Designing a nanobody against an IS110 family transposase

A histidine on a helix is the landmark of this site on an IS110 family transposase from Erysipelotrichales. Its ring can pack against other side chains and form hydrogen bonds. Charged and hydrophobic residues share the helix, and a strand runs alongside.

Target sequence, possibly a single domain: MMEGPIISIDVSNGNSHYILFEKNNKKVGGVHKINHDVEGFAHLKTDIKMLSDKVGEEVCVVYEATGVYTRPLQRFLEKNDIKKYIISPLESARKRKEGIHSKKTDKLDPIAISKVYYDRQ

Starting nanobody: QVKLEESGGGSVQAGGSLRLSCAASGHTISDYSVGWFRQVPGKEREGVARIDVDDGTIWYADSVRDRFTISQDNAKNTVYLQMNSLKLEDTAIYYCTLNYTPKGRLGNVKFVWGQGTQVTVSS

In silico complex, binder last:
């Protein structure tokens, strides 16, 4: 059951945008942007810790399977043993078909990504 | 671009206090989260304190909770870190950071680091 806090991450080439959620439909703060480098991942690590401390639960990092662009993020998450959920191409395609995304783009934004996670059965 | 200038570092005896300042220039800080990180040589930078710009949520690392206080003065475009009851292990280079959205560029949120200021705690 997909209920706990997450960070929804829109992964691009060399950078990511993300939003923190305490739970479904309850975001914390605004949109964050990091480069895929040591300094950017230090920011993400701090946000993960902050959110976990705030809600008292382990945070799950959620992102789309977008090929090679995700490799730096995946290495960071694995190195730090951070819980993750990777949205499959099938789940992404299903959500786009339902019209549950903010724009006519080739990938989901962080809000749409959070809905994929929380709406799972 | 936003430029950051840290000040207030220096040497202090254990148990003492220091106040770090981080003045931002070039843009207003009202649209971004502000924070402090520190780095001991040979170790990764670690988050120390953060203020979320949207709701004012404040976070502290466990190692500094109840000893350090982060604050900001939007009129002066400045972020502060009050460090009390300093310990030897607080010795590090302290960096302030901003994660901001330039006006009129909502899709291009960006973060900025200062050059760092040294804090040395001695017995």
């Amino acid at each position: 059951m997909m209920e706990g806090p997450i960070i929804s991450i829109d992964v691009s080439n060399g950078n990511s945008h993300y939003i923190l959620f305490e739970k479904n439909n309850k975001k914390v703060g605004g949109v964050h942007k990091i480069n895929h480098d040591v300094e950017g991942f230090a920011h993400l690590k701090t946000d993960i810790k902050m959110l976990s401390d705030k809600v008292g639960e382990e945070v799950c990092v959620v992102y789309e399977a977008t090929g090679v662009y995700t490799r730096p993020l995946q290495r960071f998450l694995e190195k730090n043993d951070i819980k993750k959920y990777i949205i499959s191409p099938l789940e992404s395609a299903r959500k786009r078909k339902e019209g549950i995304h903010s724009k006519k783009t080739d990938k989901l934004d962080p809000i749409a990504i959070s809905k994929v996670y929380y709406d799972r059965q | 671009q936003v430029k950051l200038e840290e000040s207030g570092g220096g040497s202090v005896q254990a148990g003492g206090s220091l106040r770090l300042s981080c003045a931002a220039s070039g843009h207003t800080i009202s649209d971004y989260s502000v924070g402090w990180f520190r780095q001991v040589p040979g170790k990764e930078r670690e988050g120390v304190a953060r203020i979320d710009v949207d709701d004012g949520t404040i976070w502290y690392a466990d190692s500094v909770r109840d000893r350090f206080t982060i604050s900001q003065d939007n009129a002066k475009n400045t972020v502060y870190l009050q460090m009390n009851s300093l310990k030897l292990e607080d010795t590090a280079i302290y960096y302030c950071t901003l994660n901001y959205t330039p006006k009129g560029r909502l899709g291009n949120v960006k973060f900025v680091w200062g050059q760092g200021t040294q804090v040395t705690v001695s017995s």

All structures and outcomes here are computed, and none has been confirmed by experiment. Numbering is sequential along each chain, with no antibody scheme applied. Residues belong to the binder unless marked as the target's.

The histidine is target H43. At the start, framework F37 and W113 pack against it, as do T97 and F111 of CDR3. The rest of CDR3 reaches the target's strand, while CDR2 lies farther along the helix. Each step edits the baseline, meaning the best design so far.

1. Can the S33D variant out-bind the baseline in the prediction?

Result: No, it falls short. S33, in CDR1, makes no steady contact with the target, yet with aspartate there the complex has no reliable pose. No lost contact explains this, though a charge may be hard to accommodate so near the interface.

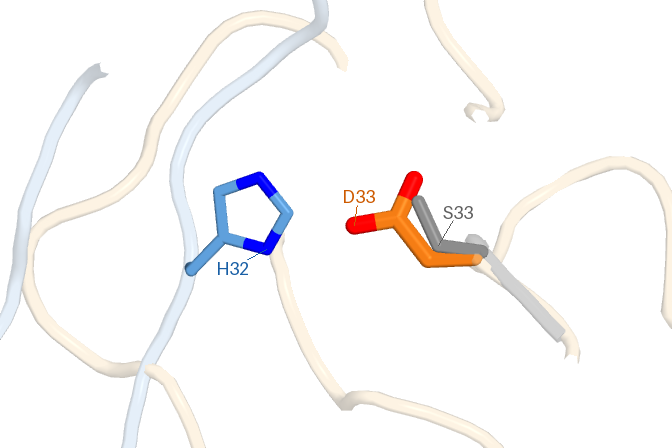
S33D laid onto the earlier pose near target H32, with the old side chain gray, the new one orange and target residues blue. Here and below, any dashes link polar atoms that lie close in one sampled model; the text goes by what most predictions agree on, which may be fewer bonds.

2. Do D55T, W59F and K110W together help or hurt predicted binding?

Result: They hurt, and the placement becomes uncertain. In CDR2, W59 lies across target T46, K49, M50 and D53, hydrogen bonding to D53. Phenylalanine is smaller and cannot make that bond. It is a plausible culprit, but D55 and CDR3's K110, which graze target K54 and K33 respectively, change too.

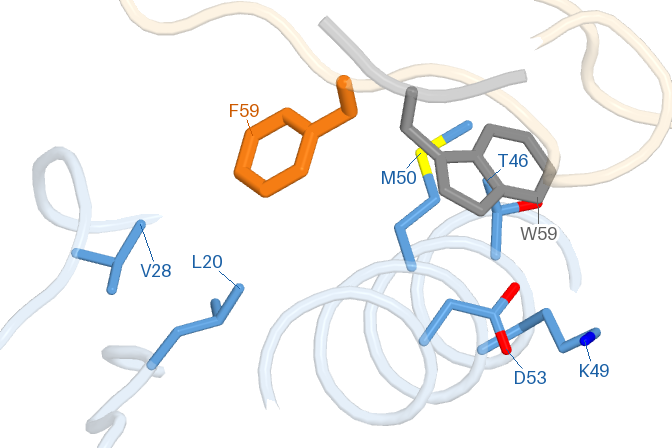
W59F beside target T46, K49, M50 and D53.

3. Is the modelled binder improved by T57A, N108D and V109I?

Result: It appears not; little changes. CDR2 position 57 loses a faint touch on target K54, and CDR3 position 108 stays out of contact. V109 packs against target H32 and K33, whereas isoleucine only brushes V31 and K33. N99 also loses its hydrogen bond to target H32. The baseline stays.

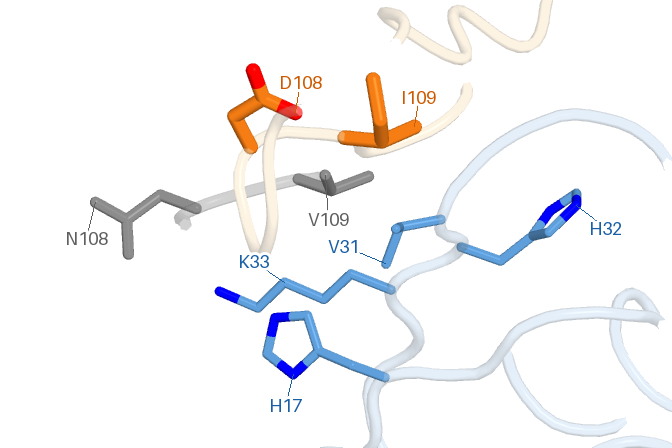
V109I and N108D near target V31, H32 and K33.

4. Does V109R improve predicted binding to the target?

Result: No, it makes binding worse. A compact valine resting on target H32 and K33 becomes a long, positive side chain, and no dependable pose emerges. Arginine may fit poorly with the loop as it stands.

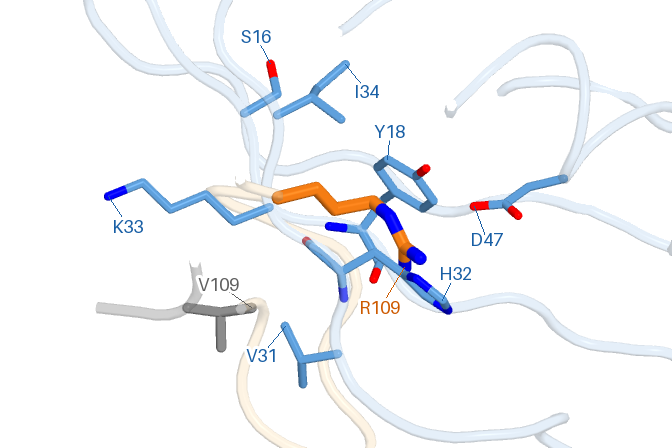
V109R laid onto the earlier pose beside target V31, H32, K33 and I34.

5. Is the N108G variant expected to out-bind the baseline?

Result: No, it ties. N108 has no steady partner, and glycine just reaches target K33. Elsewhere, D54 loses its hydrogen bond to the backbone of target G30. The asparagine seems dispensable, but the edit is not kept.

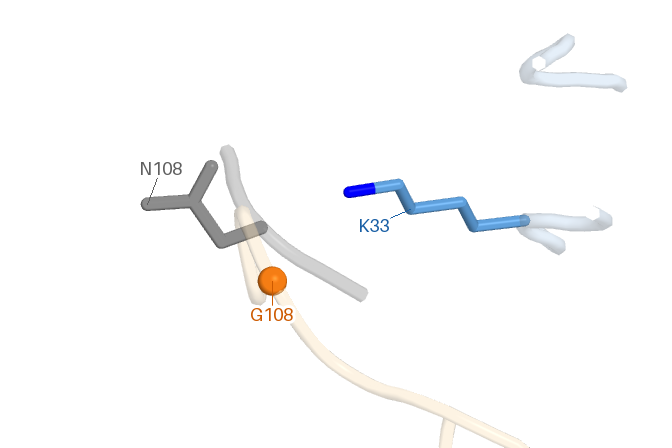
N108G next to target K33.

6. In the model, do N108G, V109R and F111W together help or hurt?

Result: They help, and all three enter the baseline. F111 packs on target I34, G40 and H43; tryptophan concentrates on H43 and adds a hydrogen bond to it. R109 forms backbone-to-backbone hydrogen bonds with target V31 and K33, which G108 lightly touches. R50 also gains packing on target M50, while K110 comes near the like charge of target K33.

Alone, V109R hurts and N108G ties, so context matters. Glycine's flexibility may let the loop pair with the strand, or tryptophan may reseat it. F111W is never tested alone, so the credit belongs to the set.

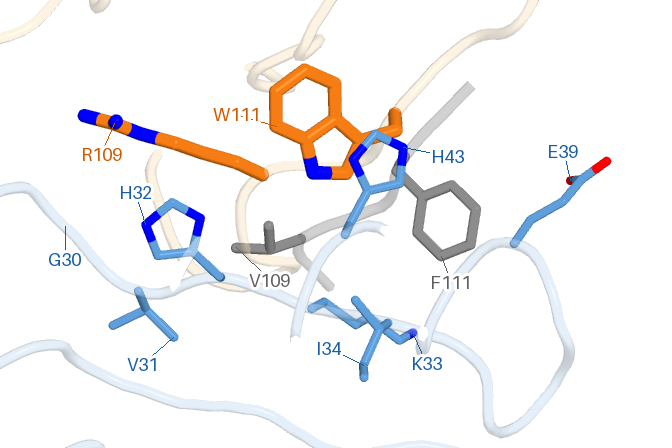
F111W and V109R with target V31, H32, K33 and H43.

7. Is the modelled binder improved by W59Y, L106E and G108R?

Result: It appears not; binding worsens sharply, with no trustworthy pose. Tyrosine may not reproduce W59's broad cover of the helix or its bond to target D53. In CDR3, glutamate replaces a leucine that skims target H17, and arginine puts bulk and positive charge near target K33. Any of these could be responsible.

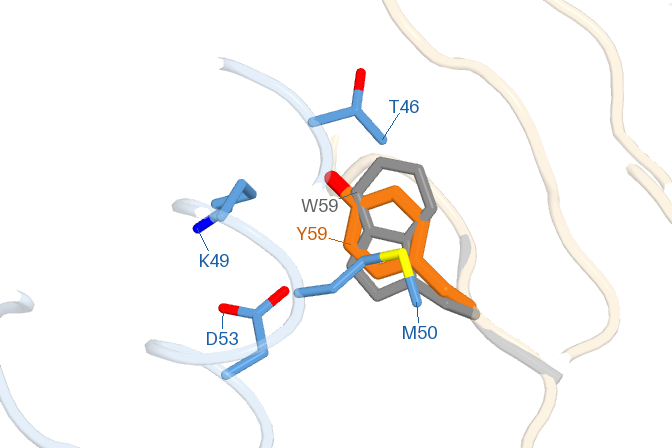
W59Y laid onto the earlier pose over target T46, K49, M50 and D53.

8. Does N99M improve predicted binding?

Result: No, it makes binding far worse. In this baseline, CDR3's N99 only grazes target H32, yet methionine leaves the pose unresolved. So light a contact hardly explains the loss. The spot may need a short polar side chain, perhaps to support the loop.

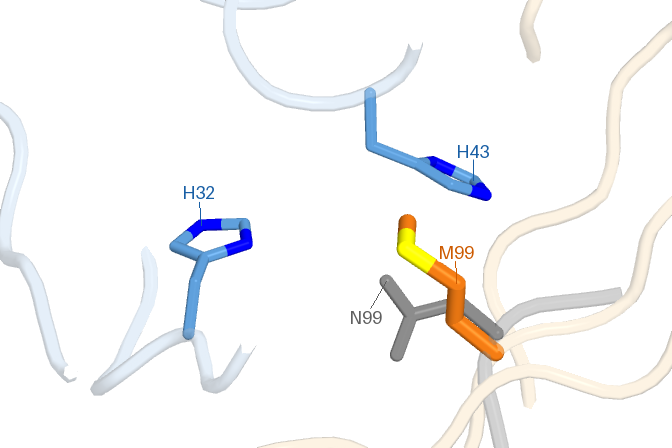
N99M near target H32 and H43.

9. Can the T57S variant out-bind the baseline in the prediction?

Result: No, it ties. Neither threonine nor serine holds a contact from this CDR2 position, so losing a methyl group seems to matter little. D54 stops packing on target G29 at no evident cost. T57 stays.

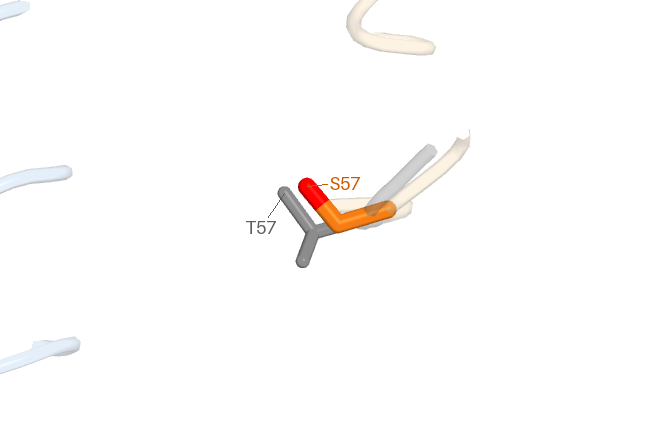
T57S, with no target residue close enough to draw.

10. Does R50L help or hurt predicted binding?

Result: It hurts badly. R50, in CDR2, forms a salt bridge with target D47 and packs on target M50. With leucine, the model cannot place the binder confidently. Leucine might suit the methionine but offers the aspartate no partner, which suggests the charge pair matters.

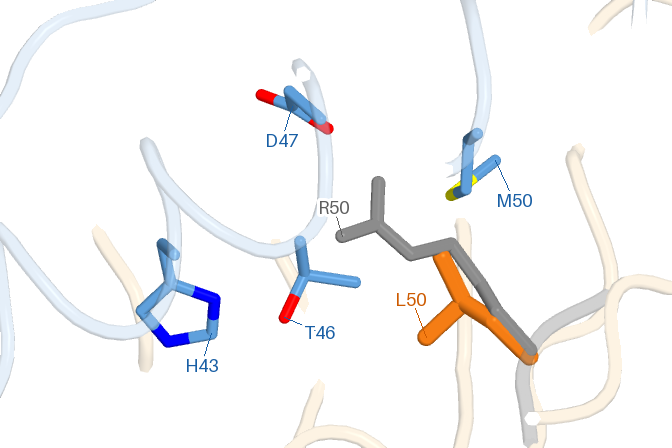
R50L laid onto the earlier pose near target H43, T46, D47 and M50.

11. Is the modelled binder improved by D54N, W59Y and W111S?

Result: It appears not; binding worsens greatly and the pose is in doubt. D54, resting on target G29, loses its charge, and both W59 on the helix and W111 on target H43 shrink. Serine cannot cover a histidine as a large ring does. Lost packing is a likely cause, though no edit is isolated.

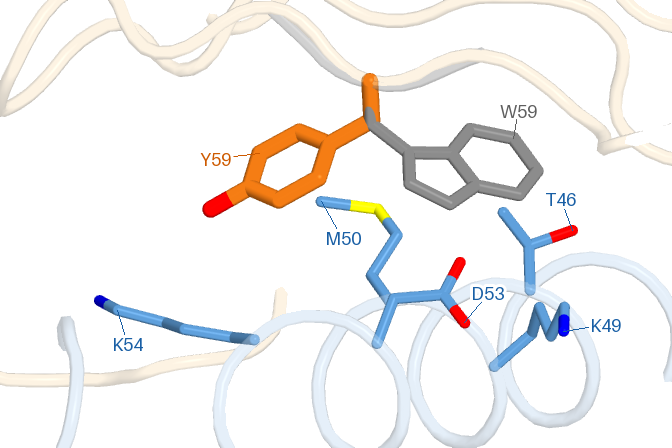
W59Y laid onto the earlier pose by target T46, M50, D53 and K54.

12. Do N99K, R109K and W111F improve predicted binding?

Result: No, they make it much worse, leaving no convincing pose. Phenylalanine cannot keep W111's hydrogen bond to target H43. Lysine at 109 could in principle retain the backbone bonds to target V31 and K33. Lysine at 99 again puts a long side chain near target H32, echoing step 8, but the blame cannot be divided.

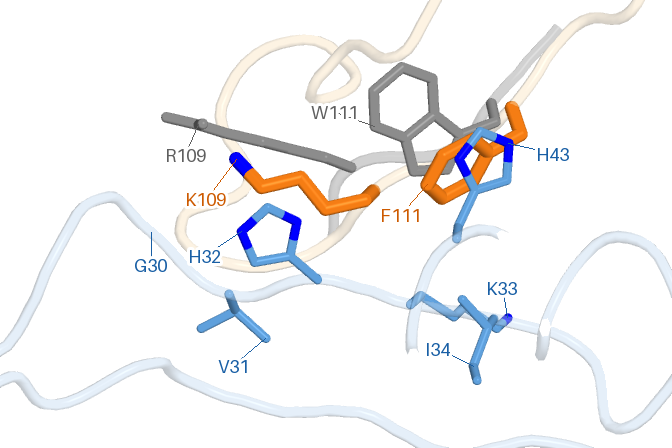
W111F and R109K laid onto the earlier pose near target V31, K33 and H43.

13. Is the L106V variant expected to out-bind the baseline?

Result: No, it ties. L106, in CDR3, only skims target H17, and the shorter valine makes no steady contact. W113 also loses its hydrogen bond to target E39. Neither interaction looks essential, and L106 stays.

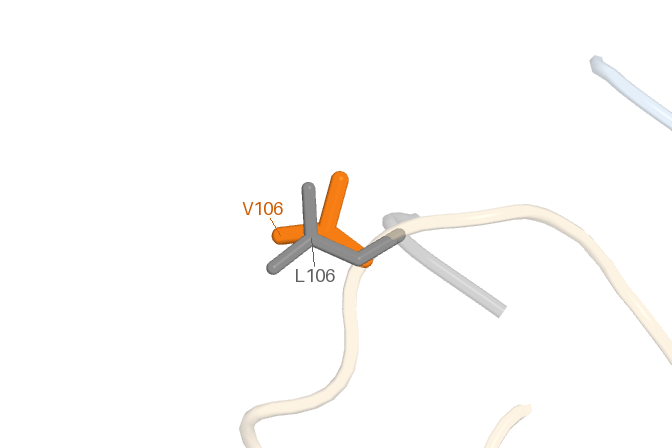
L106V, with no target residue near enough to show.

14. In the model, does K110E help or hurt?

Result: It helps, and is kept. K110, in CDR3, sits near target K33, positive against positive. Glutamate packs on that lysine and forms a salt bridge with it. Turning repulsion into attraction probably explains the gain, even though R105 now approaches the same lysine.

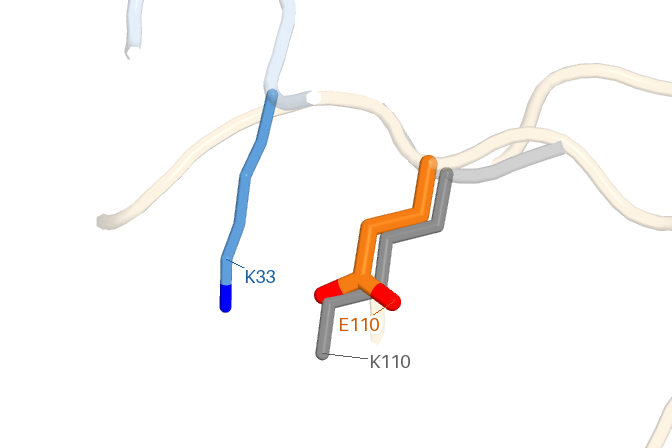
K110E beside target K33.

15. Is the modelled binder improved by D52N?

Result: It appears so, and N52 joins the baseline. D52, in CDR2, has no steady contact, while asparagine lightly touches target M50. That touch explains little. More likely, a neutral amide is easier than a charge to place beside a hydrophobic methionine.

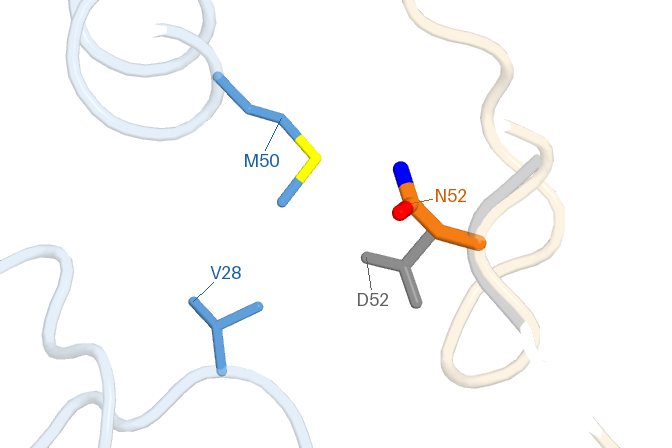
D52N near target V28 and M50.

16. Do Y32G, T101E and G107S improve predicted binding?

Result: Yes, and all three are kept. Position 32 in CDR1 and position 101 in CDR3 make no steady contact before or after. S107, in CDR3, gains only a light touch on target H17 and K33. The contacts leave the gain unexplained; loop shape or overall charge may contribute.

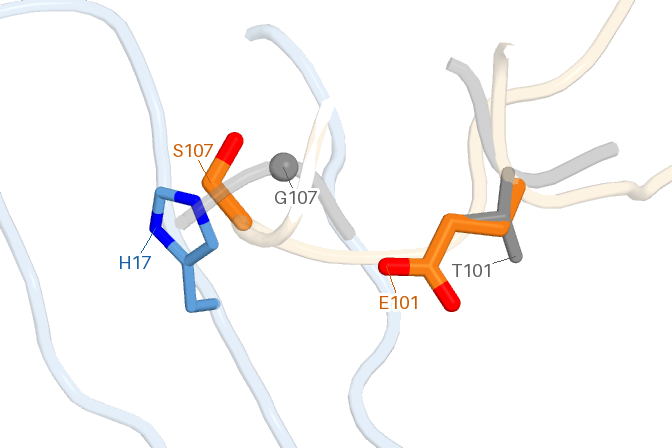
G107S and T101E, with target H17.

17. Can the variant with R50I, N52Q and S107L out-bind the baseline in the prediction?

Result: No, it falls far short. I50 and Q52 both pack on target M50, and L107 makes a backbone hydrogen bond to target H17. Smaller rearrangements occur around target H43, E39 and T46. But R50's salt bridge to target D47 is gone, as is D62's to target K49. Together with step 10, this suggests that added packing cannot replace the arginine.

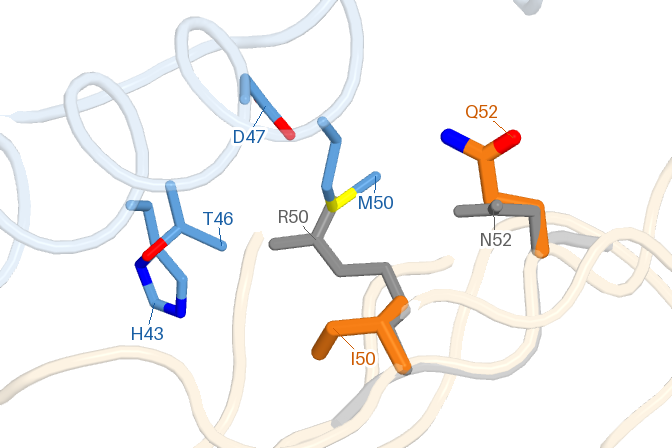
R50I and N52Q near target H43, T46, D47 and M50.

The best design is the baseline from step 16, carrying Y32G, D52N, T101E, G107S, N108G, V109R, K110E and F111W. It has a confidently modelled interface and is predicted to bind far better than the start.

Final nanobody: QVKLEESGGGSVQAGGSLRLSCAASGHTISDGSVGWFRQVPGKEREGVARINVDDGTIWYADSVRDRFTISQDNAKNTVYLQMNSLKLEDTAIYYCTLNYEPKGRLSGREWVWGQGTQVTVSS

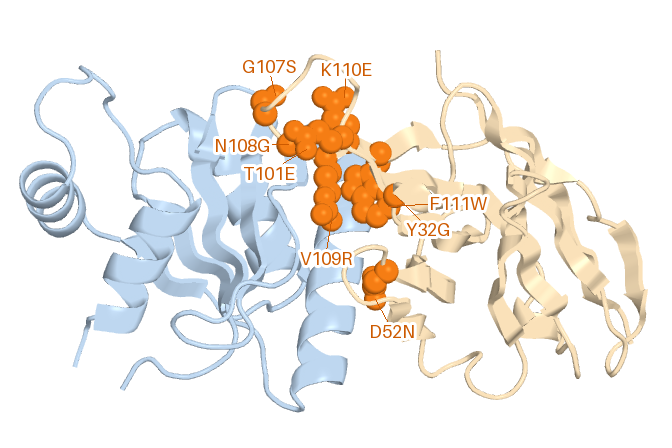
The final complex, with the target pale blue, the binder pale orange and the side chains that differ from the start as orange spheres.

What does this target want? Along its helix, the predictions favor broad aromatic cover: W111 on target H43, supported by T97, F37 and W113, and W59 across target T46, K49, M50 and D53. They also favor opposite charges, with R50 on target D47 the best supported. In the final model, R45, E44, D62, R65 and D55 pair with target E39, K79, K49, D53 and K54 respectively, though none is tested alone.

Along the strand, they favor a short polar N99 at target H32, and backbone pairing of R109 with target V31 and K33, provided G108 and W111 come with it. Glutamate is preferred at 110, although the final model shows it packing on target K33 without the salt bridge. Neutral asparagine suits 52, and positions 57 and 106 tolerate the smaller residues tried.

The predictions argue against a hydrophobic residue at 50, a long side chain at 99, aspartate at 33 or 52, and lysine at 110. Shrinking the tryptophan at 59 or 111 also looks risky, though that evidence comes only from combined edits.